# Side-chain chemistry at a nanobody interface with a PIG-L family deacetylase

This site on a PIG-L family deacetylase from Bacillota poses a mixed chemical problem. An exposed strand offers backbone hydrogen bonds, nonpolar side chains lie beside it, and the surrounding helices and loops carry many acidic residues. A binder must cover this surface while compensating the polar groups it removes from water.

Target sequence: MLPIPDLMEARNVLVVAPHPDDAEIAAGGTIALLAEKGAKITYAMVTDGSRGGLQPGISEAQMASIRRAEQEQAGKVLGVADIVWLGFQDTEVPQAEIVREPLISLIREIQPDFVITLDPWLPYEAHPDHRRTSMAAVEACLFAGLPMIQPEDLEHGLAPWQVTGIALALSAKPNTFIGIDSSWDKKVQALRCHKSQFPDPVWNMFYPMILAKSEEYGRRANAKTGEAFKVLTTTHLHVMPDTWQA

Starting nanobody (VHH): QVKLEESGGGLVQAGGSLRLSCAASERVFRVNNIAWFRQAPGAEREFVAVIGPNSGTTYYADSVKGRFTISRDNAKVTVYLQMNNLKREDTAVYFCAVVFYFSSNGGRIRLAYWGQGTQVTVSS

The predicted pose of the binder on its target:
Amino acid sequence: MLPIPDLMEARNVLVVAPHPDDAEIAAGGTIALLAEKGAKITYAMVTDGSRGGLQPGISEAQMASIRRAEQEQAGKVLGVADIVWLGFQDTEVPQAEIVREPLISLIREIQPDFVITLDPWLPYEAHPDHRRTSMAAVEACLFAGLPMIQPEDLEHGLAPWQVTGIALALSAKPNTFIGIDSSWDKKVQALRCHKSQFPDPVWNMFYPMILAKSEEYGRRANAKTGEAFKVLTTTHLHVMPDTWQA
Amino acid sequence: QVKLEESGGGLVQAGGSLRLSCAASERVFRVNNIAWFRQAPGAEREFVAVIGPNSGTTYYADSVKGRFTISRDNAKVTVYLQMNNLKREDTAVYFCAVVFYFSSNGGRIRLAYWGQGTQVTVSS
Repeated sequence: MLPIPDLMEARNVLVVAPHPDDAEIAAGGTIALLAEKGAKITYAMVTDGSRGGLQPGISEAQMASIRRAEQEQAGKVLGVADIVWLGFQDTEVPQAEIVREPLISLIREIQPDFVITLDPWLPYEAHPDHRRTSMAAVEACLFAGLPMIQPEDLEHGLAPWQVTGIALALSAKPNTFIGIDSSWDKKVQALRCHKSQFPDPVWNMFYPMILAKSEEYGRRANAKTGEAFKVLTTTHLHVMPDTWQA
Repeated sequence: QVKLEESGGGLVQAGGSLRLSCAASERVFRVNNIAWFRQAPGAEREFVAVIGPNSGTTYYADSVKGRFTISRDNAKVTVYLQMNNLKREDTAVYFCAVVFYFSSNGGRIRLAYWGQGTQVTVSS
């Protein structure tokens, strides 16, 4: 089996997320640790989460403005250097071939050694924005290193770039467990920045669930709390029948 | 092919106002960030303003902040640039563009497609 790269050695990380809060939920502890170690963290937010409110009387534009501000604050808590918005509509993220186009250009511009995103193969994940975003990110990693793909990028000084690794968060078959005890409080603080999504009644239901899952992962990392990823290379993601076991 | 059509340019006196329009197909309009750029004779293209598919996500270049307003009308499938208190320095060809992504701190913007442009001339 091909070796997997070490996520915690990453120095330049691009995190691709469908909506505000998704990166913090999936990887907030790991993101904070990477930033503390001096890694440069850039977020690519595929949508602004404009349809994430159930309250009548708040427009999509108002919700987008609220959630953009919440995401910016959460990013500051975790040490995120920059947040980039792709501008796709919440609940209507198009098929992967459309979303990967800006992601290829962004990968070539940022030149990350690691991309973190959600696992596009998570069973029972019903939200199409999650599946389409994560699939587009994986495809973008595969294609960004190929000079015949989007050759017009070169006119803007964007040369092909091959990432060292891809970390798929919320995977049903993780291969990498990161202890996050020292960054757990930052993860919680960042999650609480999303006040529109985690008012106290919702938070009180949600927090025990994320803590329980984090304790499960923590045991695999010899820690109290943890996060889990399936870490792969682009080679693992192309004509490799054993990748599911990696 | 993505088709962006600008209109509303023309000649105006300094201190005056113009409203530019950018029309696109409904699919392009609904899923993309739309921006205005401008290019004065002999200069490089300069970012002016951008609006996301939701009207609450906007960003402006410092040179136009407070004078220009970008907006969208979903019913007309049109993005507008309202330009007030025009100065001679605002004279340029104004281009509508589809933007792949932009950063909230203004350090990053990536274009996908451009319109043909519309001339704005500000006389003294």

Residues are numbered sequentially along each chain, without an antibody numbering scheme. All structures and binding outcomes here are computational estimates, and none has been measured.

## CDR2 and CDR3 around the exposed strand

The first mutant changes binder asparagine 54 to serine and tyrosine 101 to arginine, and it comes out far behind the starting design in the prediction. Originally, Asn54 in CDR2 hydrogen-bonds to target Asp48. Tyr101 in CDR3 lies against target Val84, Leu86, Pro102, Ser105 and Leu106, with hydrogen bonds to Glu109 and the Ser105 backbone. The mutant yields no reliable model of the complex. A charged arginine plausibly suits this largely nonpolar pocket poorly, but the two edits cannot be judged separately.

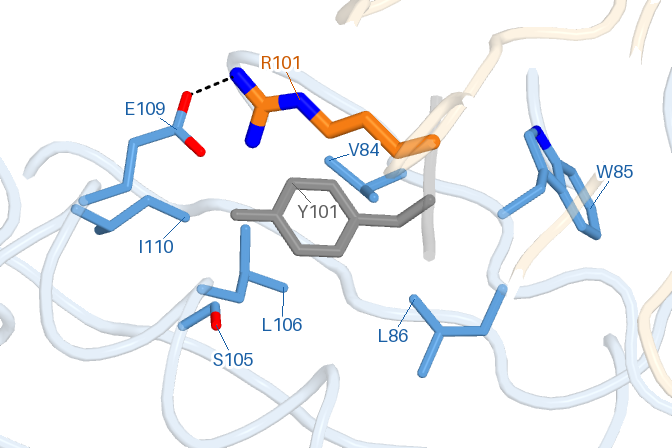
Binder tyrosine 101 (gray) to arginine (orange), with target residues including Val84, Leu86, Leu106 and Glu109 in blue. The close-ups each come from a single predicted structure, whose polar contacts are dashed; some don't hold up in repeat predictions, and the text doesn't count them.

Changing binder arginine 108 to leucine leaves the prediction about level with the start. Arg108 in CDR3 forms salt bridges with target Asp82 and Glu109 and touches Ile110, but also sits near the target's positive Lys40. Leucine only rests against Glu109. Lost attraction may be offset by relieved repulsion, and arginine stays.

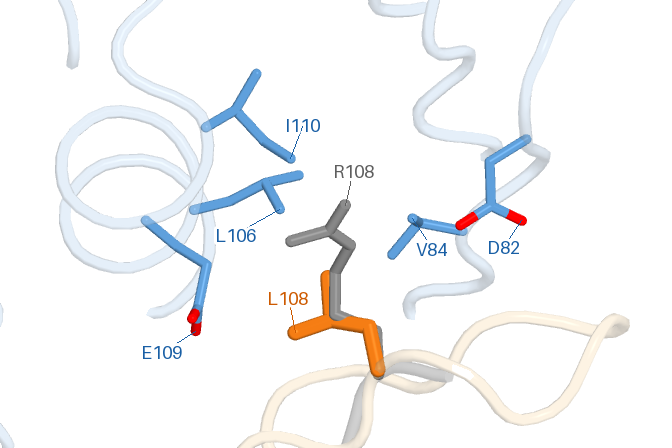
Binder arginine 108 to leucine, beside target Asp82, Glu109 and Ile110.

With binder phenylalanine 102 changed to tyrosine, the mutant comes out ahead in the prediction and becomes the best design so far. Either residue packs against target Trp85 and pairs with its backbone, but tyrosine adds a hydrogen bond to target Arg68. The hydroxyl probably helps by reaching a polar partner while preserving the ring's fit. Elsewhere, binder Asn33 replaces Pro53 against target Gly87, and binder Asn54 gains a hydrogen bond to target Glu92.

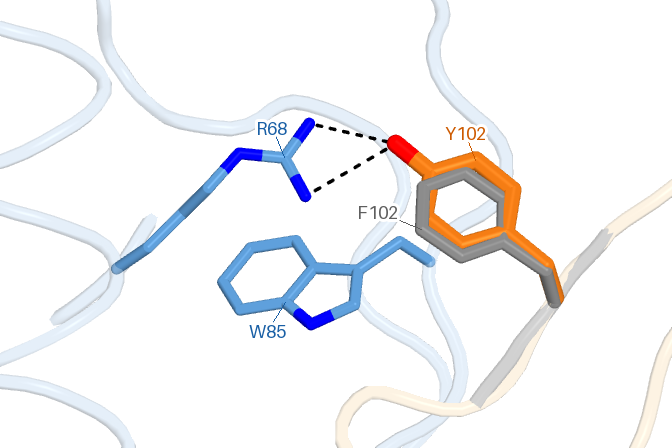
Binder phenylalanine 102 to tyrosine, with target Arg68 and Trp85.

Editing binder alanine 112 to lysine makes little predicted difference and is not retained. Alanine at this CDR3 position has no consistent partner, whereas lysine forms a salt bridge with target Glu101. That pairing may only just repay the cost of desolvating and ordering a flexible side chain.

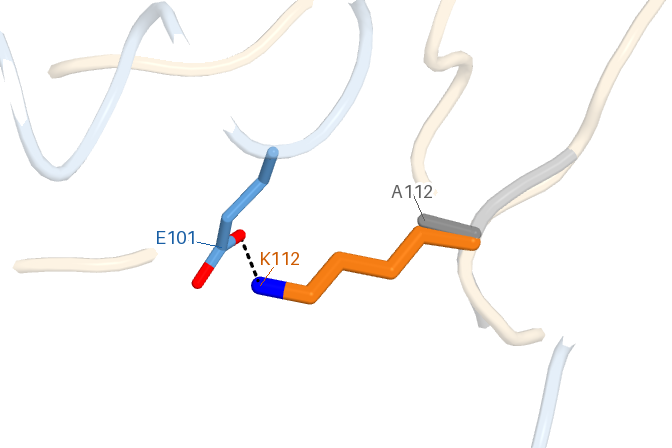
Binder alanine 112 to lysine, with target Glu101.

A mutant combining binder threonine 57 to methionine with tyrosine 101 to valine falls far behind the best design so far in the prediction. Thr57 in CDR2 only grazes target Asp48 and Ala64, while methionine lies against Asp48, Gly87 and Phe88. Binder Val101 keeps only target Leu86 from the tyrosine's pocket and loses its hydrogen bonds. An underfilled pocket is a likely cause, although the methionine may contribute.

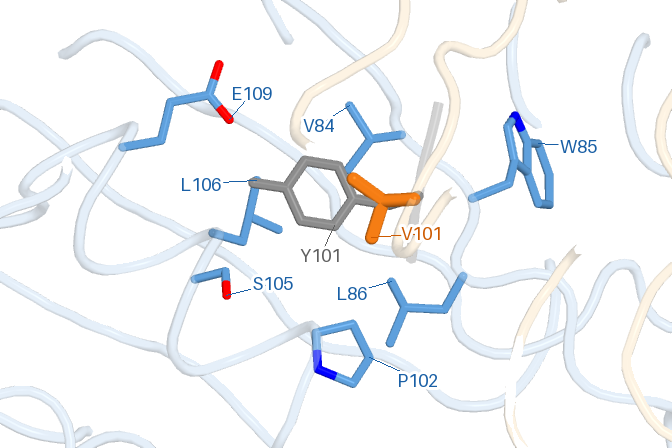
Binder tyrosine 101 to valine, among target Val84, Leu86, Pro102, Ser105, Leu106 and Glu109.

## The surface near target Arg68 and Glu72

Binder tyrosine 59 to glutamate, together with glycine 106 to arginine, comes out ahead in the prediction, and both edits are carried forward. Tyr59 in CDR2 scarcely reaches target Arg68, whereas glutamate forms a salt bridge with it. Binder position 106 has no stable contact before or after. The nanobody also shifts: its Arg27 meets target Ile98 and Glu101, its Arg110 pairs with target Asp82, and its Asn33 leaves target Leu86 and Gly87. Better charge matching may explain the gain, but neither edit is tested alone.

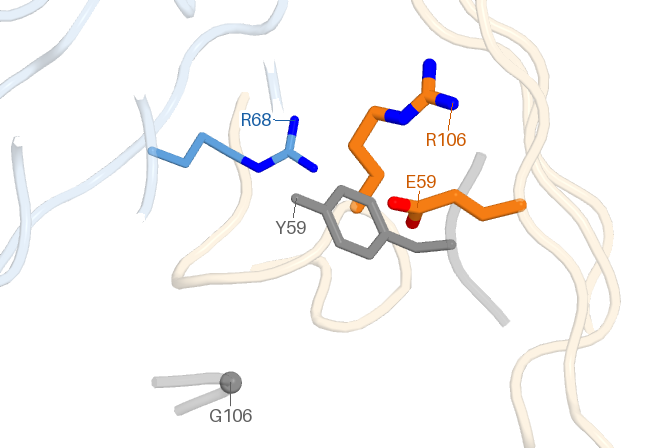
Binder tyrosine 59 to glutamate and glycine 106 to arginine, with target Arg68.

Changing binder serine 104 to threonine puts the mutant far behind this new design in the prediction. Here Ser104 in CDR3 only brushes target Arg68 and Trp85, while threonine contacts Glu72 and makes a backbone hydrogen bond with Ile83. These local contacts do not explain the result. The branched side chain may alter how the loop sits, since binder Arg27 loses target Ile98 and binder Tyr113 loses target Glu152.

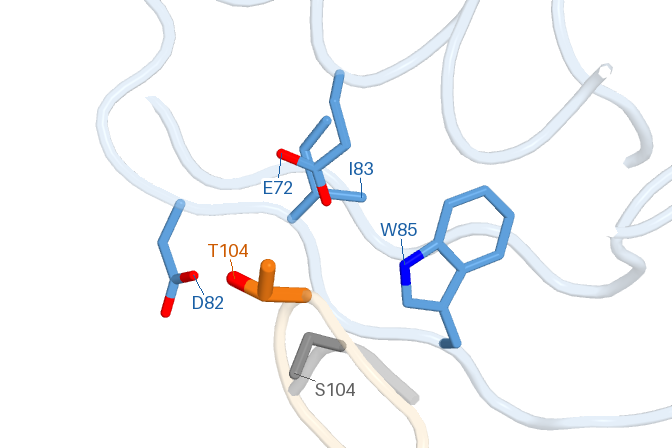
Binder serine 104 to threonine, near target Glu72, Ile83 and Trp85.

## The target helix around Pro102 and the neighboring loop

The edit of binder phenylalanine 100 to proline moves the design ahead in the prediction and is kept. Phe100 lies against target Glu101 and Pro102, while proline touches only Pro102. Binder Asn33 regains its hydrogen bond to the target Leu86 backbone, and binder Val31 and Pro53 settle against target Glu101 and Gly87, respectively, though some peripheral contacts disappear. Proline may restrain CDR3 in a suitable shape or leave room for the other loops.

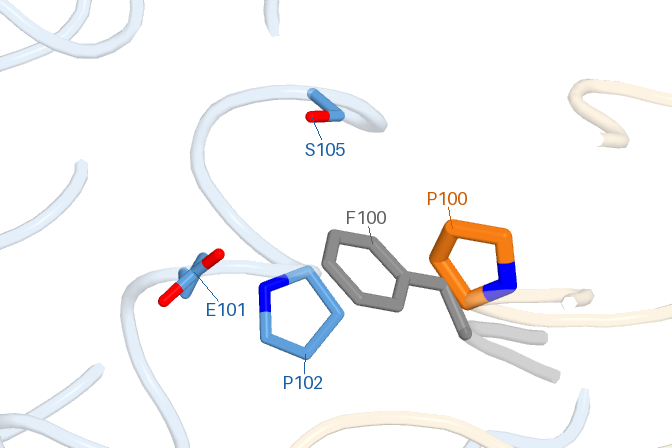
Binder phenylalanine 100 to proline, beside target Glu101, Pro102 and Ser105.

Pairing binder proline 53 to arginine with alanine 112 to lysine gives a mutant that comes out far behind in the prediction. Arg53 in CDR2 keeps proline's contacts with target Gly87 and Phe88 and adds hydrogen bonds to the backbone of Leu86 and Gly87. Binder Lys112 trades alanine's faint contact with target His156 for a salt bridge to Glu101. However, the nanobody shifts, and its Arg27 and Val31 both lose Glu101. The new contacts may come at the expense of the overall fit, with each edit's share unresolved.

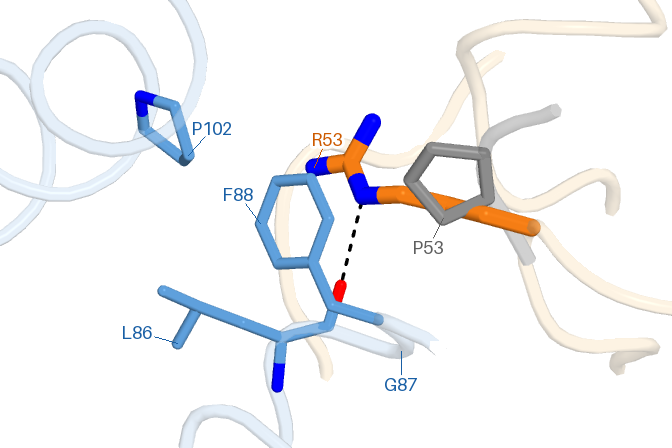
Binder proline 53 to arginine, with target Leu86, Gly87 and Phe88.

Binder arginine 27 to histidine roughly ties with the best design so far in the prediction and is not adopted. In CDR1, arginine's salt bridges to target Glu97 and Glu101 give way to a hydrogen bond with Glu101. A polar contact appears sufficient here.

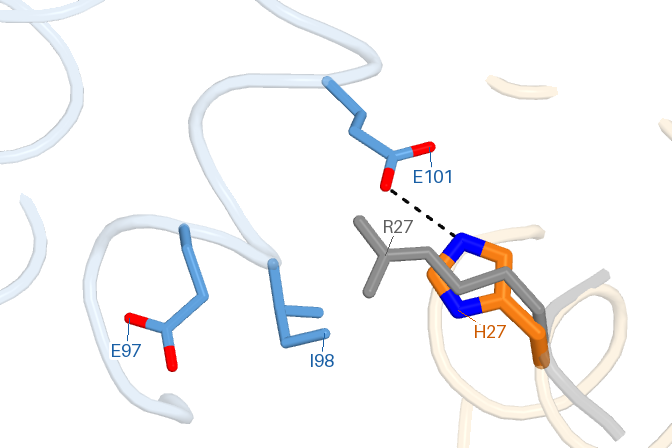
Binder arginine 27 to histidine, near target Glu97, Ile98 and Glu101.

## CDR2 beside target Asp48 and Gly87

When binder glycine 56 is changed to valine, the mutant comes out behind in the prediction. Glycine lightly touches target Gly87 and Gln89, whereas valine leans on Glu60. Binder Asn54 gains contact with target Gln89, but binder Val31 loses target Glu101. The turn may need glycine's small size or backbone freedom.

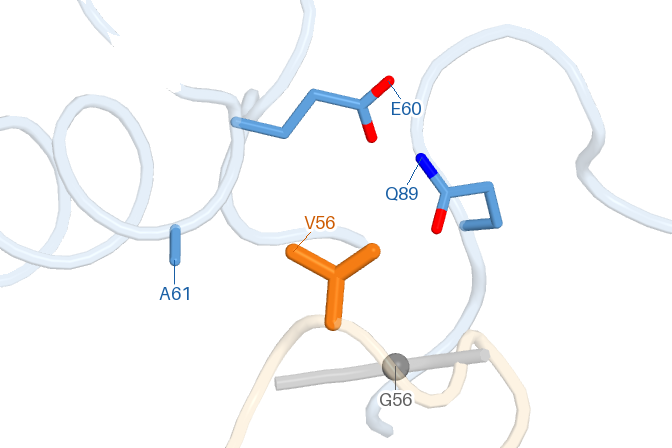
Binder glycine 56 to valine, with the old binder overlaid on the new pose near target Glu60, Ala61 and Gln89.

The prediction hardly moves when binder threonine 57 is changed to serine, so threonine remains. Both hydrogen-bond to target Asp48, and only threonine also packs against it, suggesting that its methyl group adds little.

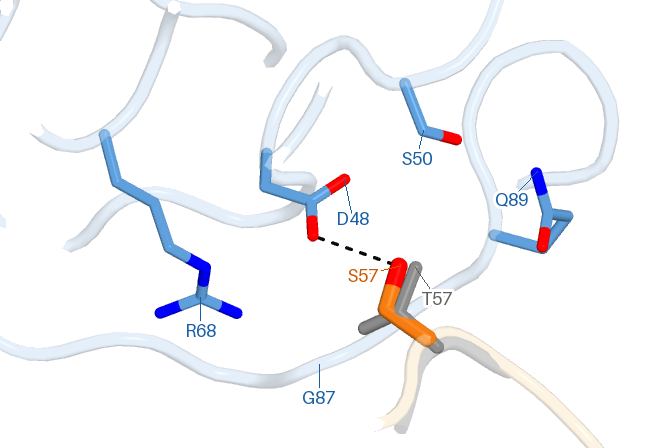
Binder threonine 57 to serine, with target Asp48, Ser50, Arg68, Gly87 and Gln89.

Binder glycine 52 to alanine plus proline 53 to arginine comes out about even in the prediction, and neither edit is kept. Alanine makes fuller contact with target Gly87, and arginine adds a hydrogen bond to the target Leu86 backbone. Losses may cancel these gains, as binder Arg27 and Val31 leave target Glu101 and binder Pro100 leaves target Pro102. Arg53 thus seems tolerable in this setting, so its earlier setback may depend on the pairing with Lys112.

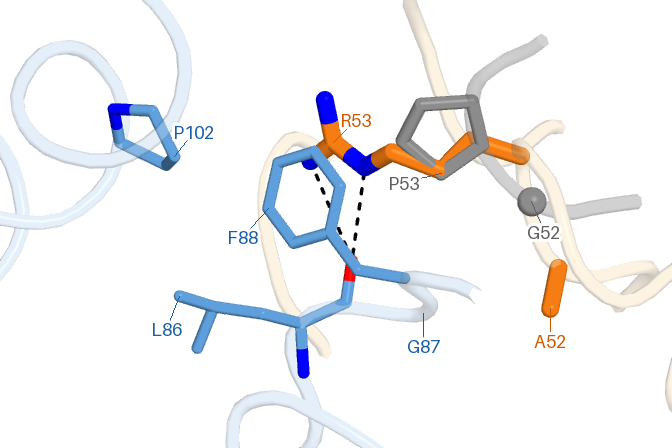
Binder glycine 52 to alanine and proline 53 to arginine, beside target Leu86, Gly87 and Phe88.

## The CDR3 tip

Changing binder glycine 107 to asparagine leaves the prediction essentially unchanged, and glycine stays. Neither residue has a lasting target contact, consistent with a position facing solvent, although binder Ser104 loses its backbone hydrogen bond to target Ile83.

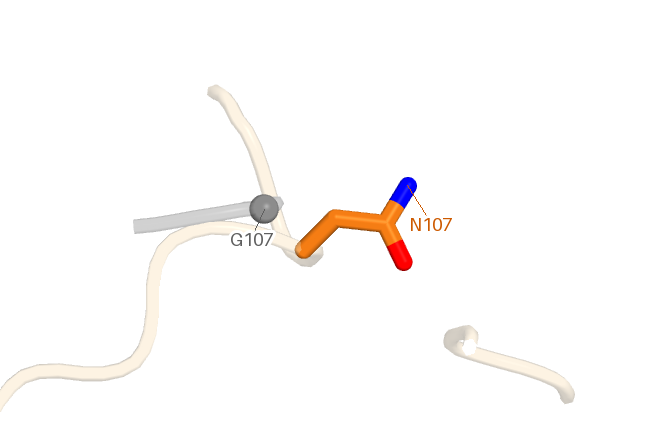
Binder glycine 107 to asparagine, with no target residue near enough to draw.

## The whole interface

The best design overall carries tyrosine 59 to glutamate, phenylalanine 100 to proline, phenylalanine 102 to tyrosine and glycine 106 to arginine. It comes out far ahead of the start in the prediction, with a confidently modelled interface.

Final nanobody: QVKLEESGGGLVQAGGSLRLSCAASERVFRVNNIAWFRQAPGAEREFVAVIGPNSGTTEYADSVKGRFTISRDNAKVTVYLQMNNLKREDTAVYFCAVVPYYSSNRGRIRLAYWGQGTQVTVSS

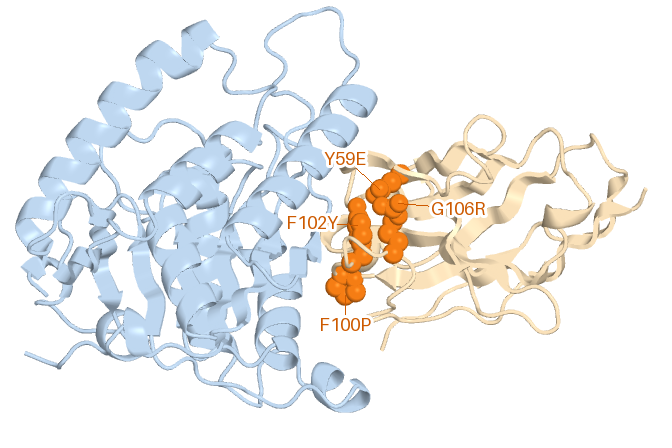
The final complex, with the target pale blue, the binder pale orange and side chains that differ from the start as orange spheres.

The predictions favor a CDR3 that follows the target strand, with binder Tyr102 and Ser104 pairing with the backbone of target Trp85 and Ile83. They favor tyrosine at binder position 101 to fill the pocket between strand and helix, tyrosine at 102 to reach target Arg68, and proline over phenylalanine at 100. Around this core, the favored design matches charges: binder Glu59, introduced alongside Arg106, faces target Arg68, while binder Arg27, Arg108 and Arg110 face acidic patches. Histidine at binder position 27, serine at 57, asparagine at 107 and leucine at 108 are tolerated.

The predictions argue against branched replacements for binder Gly56 and Ser104, against combining Arg53 with Lys112 and, on the evidence of paired edits only, against replacing Tyr101. An added contact does not reliably improve predicted binding, particularly when the other loops lose theirs.